Biochemist: The target is a STAS domain-containing protein from Myxococcota: MSTKYSVNVDIGKRTVFVRMKGVFNDIDMRKWSEIYRQATSPLAGKKHMIIADMRGMKASHPSVAEIMGAEIGYARRHGVVLCAHISDDTVQRLQAARVCRQNSTGDDVTVDVVSLEEALKVVTEASHLLDDTTPLKSIRMPLAK

The starting minibinder is: SPSRNVVFLRVNGINYAIIFDDRDDARLLRYILEDGTDSDLPELFRMLQRLGKAGGMSDREIRELFLDLAEYQREQRRRRAQ

Structure prediction before any mutation:
Amino acid sequence: MSTKYSVNVDIGKRTVFVRMKGVFNDIDMRKWSEIYRQATSPLAGKKHMIIADMRGMKASHPSVAEIMGAEIGYARRHGVVLCAHISDDTVQRLQAARVCRQNSTGDDVTVDVVSLEEALKVVTEASHLLDDTTPLKSIRMPLAK
Amino acid sequence: SPSRNVVFLRVNGINYAIIFDDRDDARLLRYILEDGTDSDLPELFRMLQRLGKAGGMSDREIRELFLDLAEYQREQRRRRAQ
């Protein structure tokens, strides 16, 4: 089982590219958290966006997912207004969605997409959020029934 | 984009991000707001009632959202007429 992760920051577009693949244990997740905070420090406290590419990532043990949840909370407190989440595994996606809900402040947006192309389009369309002081209101419209 | 499931709009001092589980619902909303007329507003209201209730919105919240979206549509219609 190969675990790989990276964080790359485009300061000009105020966008963070996160890649996470494989099965994370607690050591992997804590190391990723440290790298994330170091890499994103130039944007911390400024409004910015995340493209989170989690294709090939599997669901983690609940205690490991809590570490990811704490890092999501950190990111949101330090300026993240939108995250475009790319996933190809239903169980991992559902776990990530639960962790995001548990750590949401209610004024940020997470959008599930299926490709990098979709993620880039969402971030581009939402770019007005980076400089707009108008309140953001997110509303979820589920499947009816 | 046909793959997008979120609609972004600004009206009455609010930035809305409306996120759909079904991309066809997002496409319908975009059509009503950007290309529709006031004759489409009853369909908009029915859509918001059905989906908003499923999402836990109160009748008041649904009505407030409907009024904001209807105002946004009126603004888009005025722009098209120029």

How does it sit?

Structural biologist: Its second strand pairs with the target's strand from K137 to M141, while its first strand and N-terminal loop lie against the target helix carrying E118 and E125. Residues we name above 80 are the target's, the rest the binder's. All structures and binding effects here are computed, not measured.

Biochemist: What about R10K? R10, on the first strand, forms a salt bridge with D132 and a hydrogen bond to T134.

Structural biologist: It ranks better and becomes the parent sequence. Lysine keeps the bridge and rests against T134. The contacts don't clearly explain the gain.

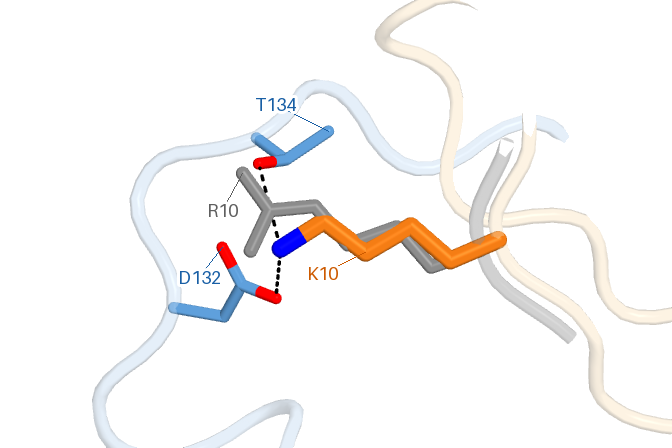
R10K near D132 and T134, with the old side chain gray, the new one orange and target residues blue. Only one of the repeated predictions is pictured each time, with dashes for its possible hydrogen bonds; the text goes by what most predictions agree on, which may be fewer bonds.

Biochemist: And L51F, where the second helix touches target M141?

Structural biologist: The calculation disfavors it. Phenylalanine also reaches A144, but binder D21 loses its backbone hydrogen bond with M141. The ring may crowd the end of the paired strands.

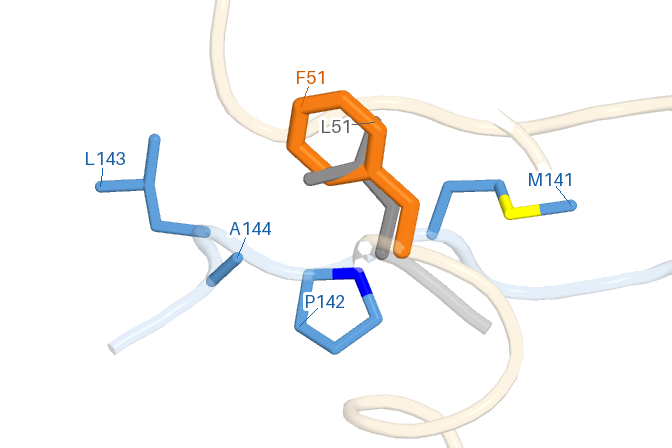
L51F with target M141 and A144.

Biochemist: What if that leucine beside M141 turns polar, with L51Q?

Structural biologist: The ranking holds steady, so leucine stays. Glutamine still touches M141, suggesting that size matters more than hydrophobicity here.

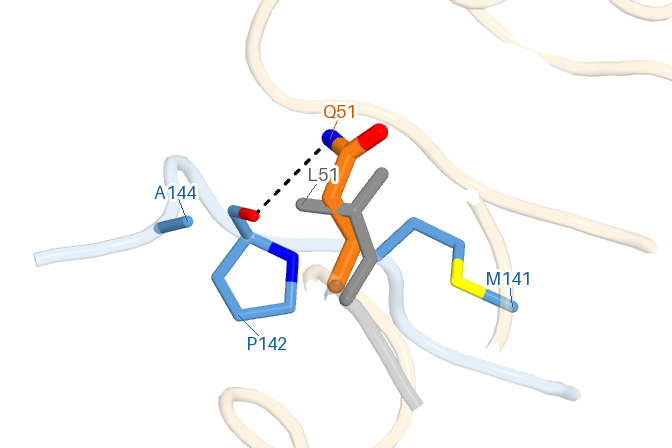
L51Q with target M141, P142 and A144.

Biochemist: Consider K10L/Y16H/L65T. K10 bridges to D132, Y16 lies against K137 and I139, and L65, in the third helix, meets I139.

Structural biologist: That candidate ranks lower and is dropped. All three new side chains only graze the target, the bridge disappears, and binder N15 loses its hydrogen bonds to D132 and T134. Any of these could contribute.

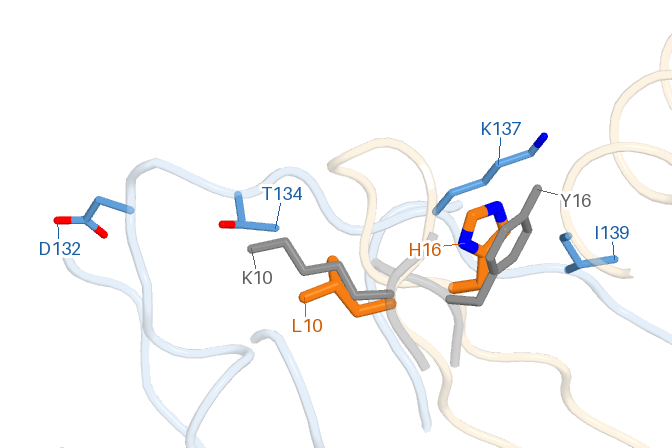
K10L and Y16H with target D132, T134, K137 and I139.

Biochemist: How does R4Y/N5W/D21F fare? Among these loop residues, R4 pairs with E125, N5 hydrogen-bonds to the D112 backbone, and D21 bonds to the backbones of M141 and L143.

Structural biologist: Far worse than the parent sequence. Y4 touches D112, W5 finds no lasting partner, and F21 lies along M141 to L143 without those bonds. Trading polar anchors for rings is probably costly, though no single substitution can be blamed.

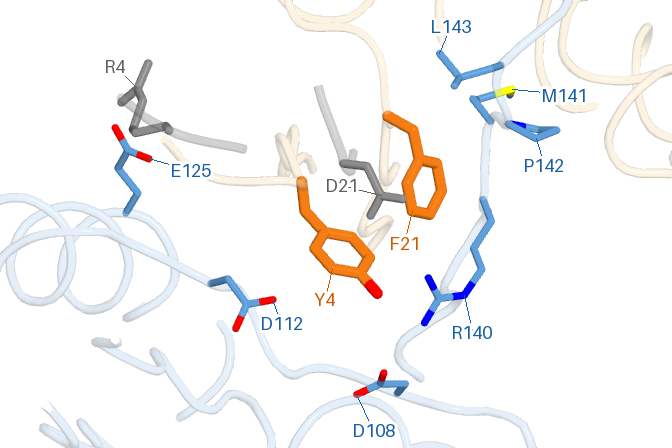
R4Y and D21F with target D112, E125 and M141 to L143.

Biochemist: What of A17M? The alanine, in the second strand, touches V109 and pairs through its backbone with K137 and I139.

Structural biologist: It is strongly favored by the calculation and joins the parent sequence. Methionine keeps those contacts and extends to L82, L136 and S138. It likely fills a largely hydrophobic hollow that alanine leaves empty.

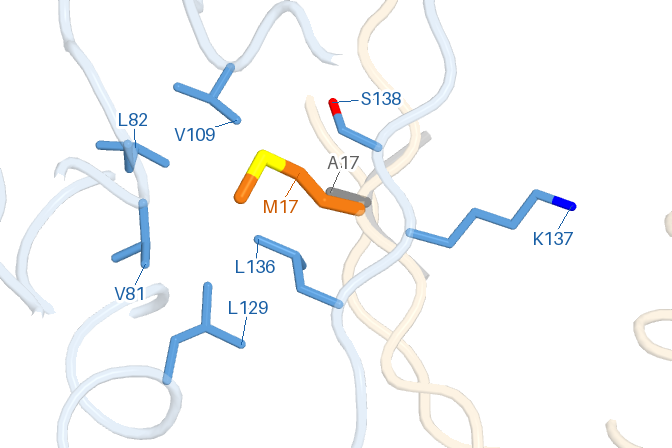
A17M with target L82, V109, L136 and S138.

Biochemist: Does R4P matter, given the arginine's salt bridge with E125?

Structural biologist: The ranking is about the same, and the parent sequence stands. Proline touches K121 instead, so that bridge seems dispensable.

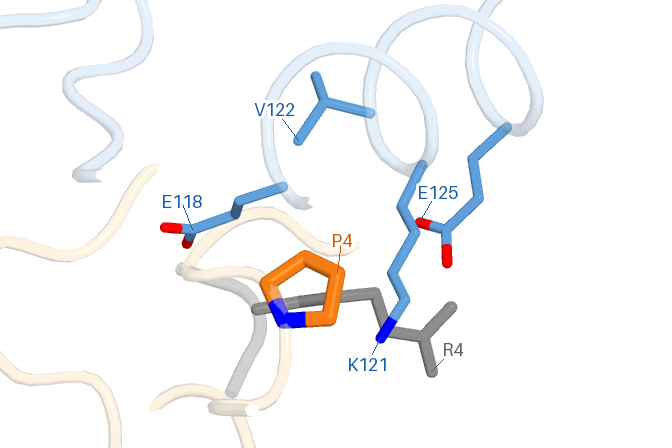
R4P with target K121 and E125.

Biochemist: Now take P2H/R4P/D40Q. P2 brushes K121, R4 bridges to E125, and D40, in the second helix, has no persistent target contact.

Structural biologist: This ranks higher, and all three carry forward. H2 hydrogen-bonds to E125, P4 rests on E118, and Q40 stays off the interface. Binder S3 gains contacts with K121, V122 and E125. A better seated N-terminus is plausible, but R4P alone is neutral and neither other substitution is isolated.

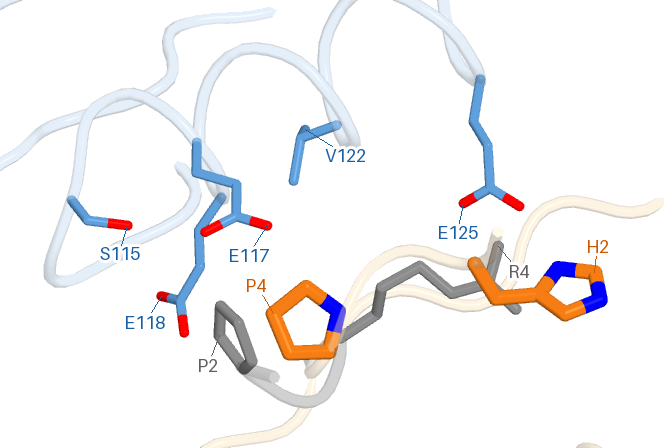
P2H and R4P with target E118, V122 and E125.

Biochemist: What happens with D21V? Here the aspartate pairs with R140 and bonds to the M141 and L143 backbones.

Structural biologist: There is little change in rank, so aspartate remains. Valine loses the salt bridge and the L143 bond but keeps the M141 pairing and contact with P142 and L143. The charge appears optional.

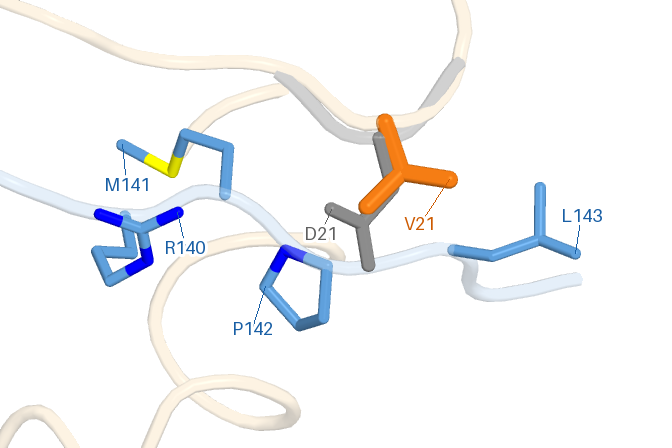
D21V with target R140 to L143.

Biochemist: And F8R? That first-strand ring sits against L82, E125, A126 and H128.

Structural biologist: The calculation strongly disfavors it. Arginine hydrogen-bonds to the E125 backbone but loses L82, and binder H2 and S3 lose contacts with the helix. A charged group probably substitutes poorly for a ring on this partly hydrophobic patch.

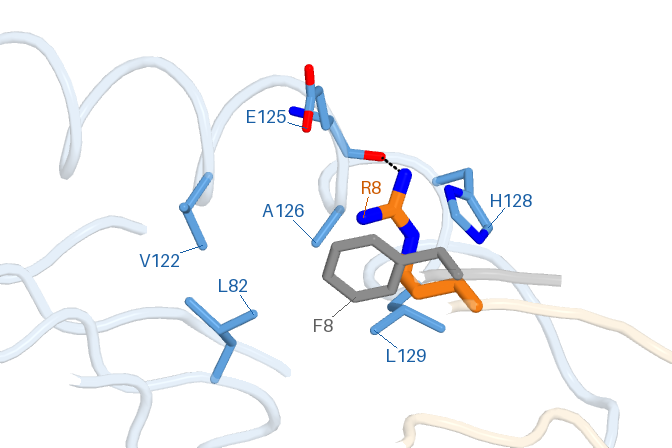
F8R with target L82, E125, A126 and H128.

Biochemist: How about M17K, where methionine contacts L82, L136 and S138?

Structural biologist: It ranks far lower, so methionine stays. Lysine keeps the strand pairing and hydrogen-bonds to S138 and the V81 backbone, but loses both leucines. Those bonds presumably cannot repay placing a charge in a greasy hollow.

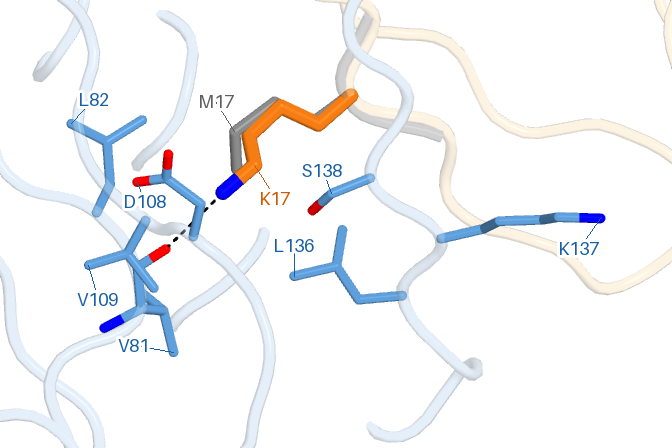
M17K with target V81, L82, L136 and S138.

Biochemist: Then N15T/R23M/L65W. N15, on the second strand, touches L129 and L136 and hydrogen-bonds to D132 and the T134 backbone. R23, in the first helix, pairs with E118, and L65 meets I139.

Structural biologist: That candidate is much worse in rank and is set aside. T15 keeps the D132 bond but loses both leucines and the T134 bond. M23 has no stable partner, while W65 touches I139 and M141. The lost contacts may explain it, but the effects can't be separated.

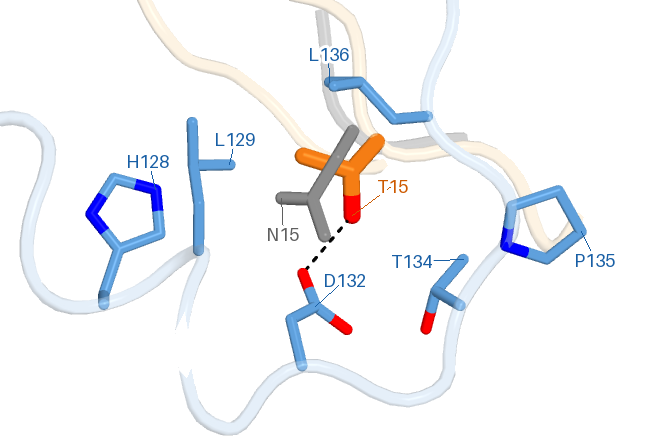
N15T with target L129, D132, T134 and L136.

Biochemist: What does N5Q do to the loop residue that bonds to the D112 backbone?

Structural biologist: It ranks worse, leaving asparagine in place. Glutamine makes the same bond, but binder S3 loses hydrogen bonds to K121 and E125. The extra methylene may displace the loop.

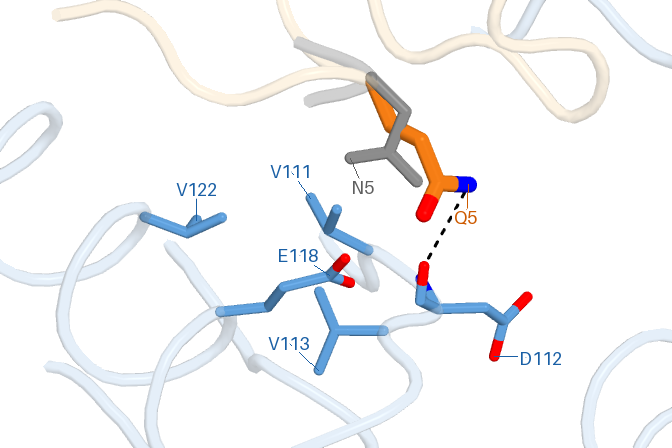
N5Q with target D112, E118 and V122.

Biochemist: And Y16L, replacing the ring against K137 and I139?

Structural biologist: The calculation is indifferent, and tyrosine is retained. Leucine touches only K137, so a ring seems unnecessary.

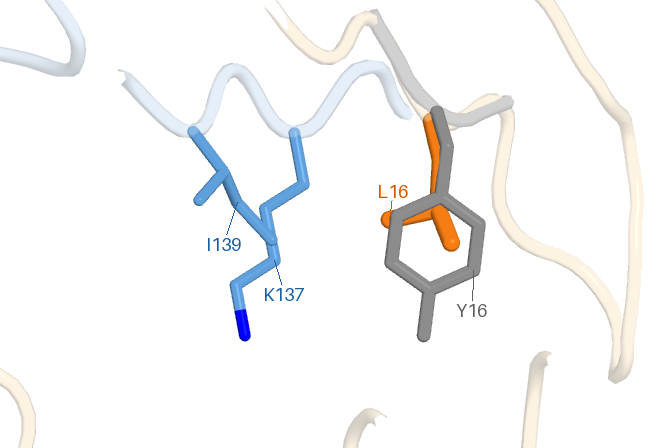
Y16L with target K137 and I139.

Biochemist: Consider F8L/N15D/F20I. F8 reaches L82 and the target helix, N15 bonds to D132 and T134, and F20, in the second strand, touches M141.

Structural biologist: It is disfavored, so the parent sequence stands. L8 loses L82, D15 loses both bonds, and I20 still meets M141. Aspartate may also repel D132, though the blame can't be apportioned.

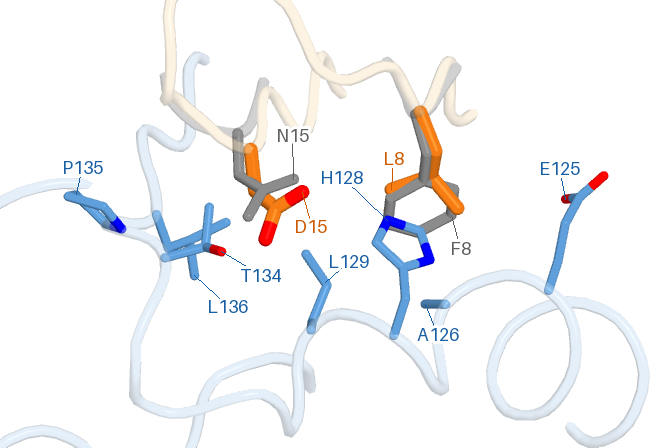
F8L and N15D with target E125, A126, L129 and T134.

Biochemist: What about Y16W, at that position beside K137 and I139?

Structural biologist: It ranks level with the parent sequence and isn't adopted. Tryptophan touches the same residues, suggesting room for extra bulk but no reward for it.

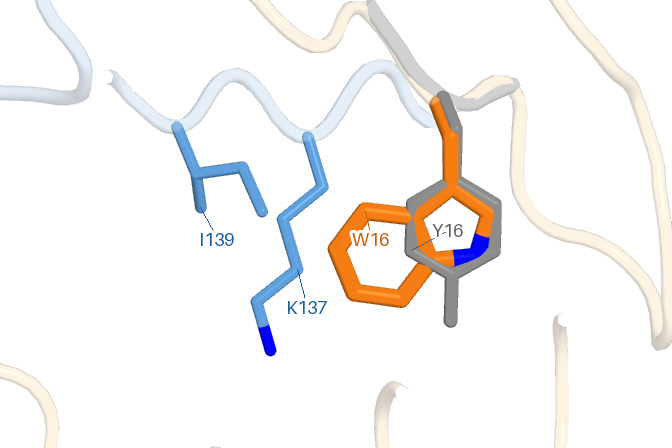
Y16W with target K137 and I139.

Biochemist: Which design comes out best overall?

Structural biologist: The one carrying P2H/R4P/R10K/A17M/D40Q, which ranks far higher than the start and has a confidently predicted interface: SHSPNVVFLKVNGINYMIIFDDRDDARLLRYILEDGTDSQLPELFRMLQRLGKAGGMSDREIRELFLDLAEYQREQRRRRAQ

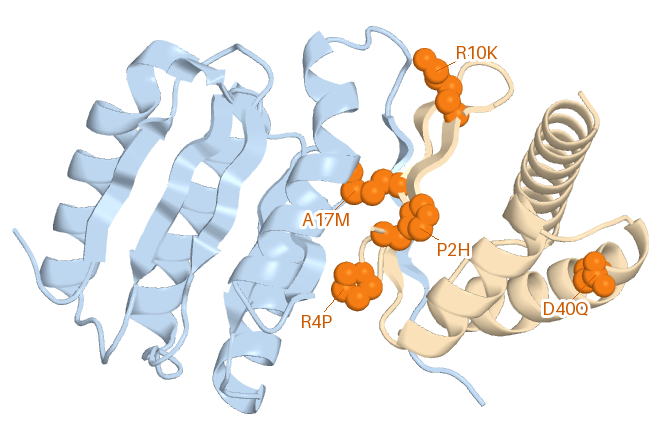
The final complex, with the target pale blue, the binder pale orange and side chains that differ from the start as orange spheres.

Biochemist: So what does this target want from a binder?

Structural biologist: The predictions favor a strand paired along target K137 to M141, with hydrophobic side chains reaching L82: methionine at binder position 17 and phenylalanine at 8. Around these, they favor lysine at 10 facing D132, asparagine at 5 for the D112 backbone, and an N-terminal loop hydrogen-bonded to E125. Asparagine at 15 also looks worth keeping, although it only changes alongside other residues.

There is latitude elsewhere: position 4 accepts proline, 16 leucine or tryptophan, 21 valine and 51 glutamine. The predictions argue against lengthening the side chain at 5, against phenylalanine at 51 and, most strongly, against a positive charge at 8 or 17.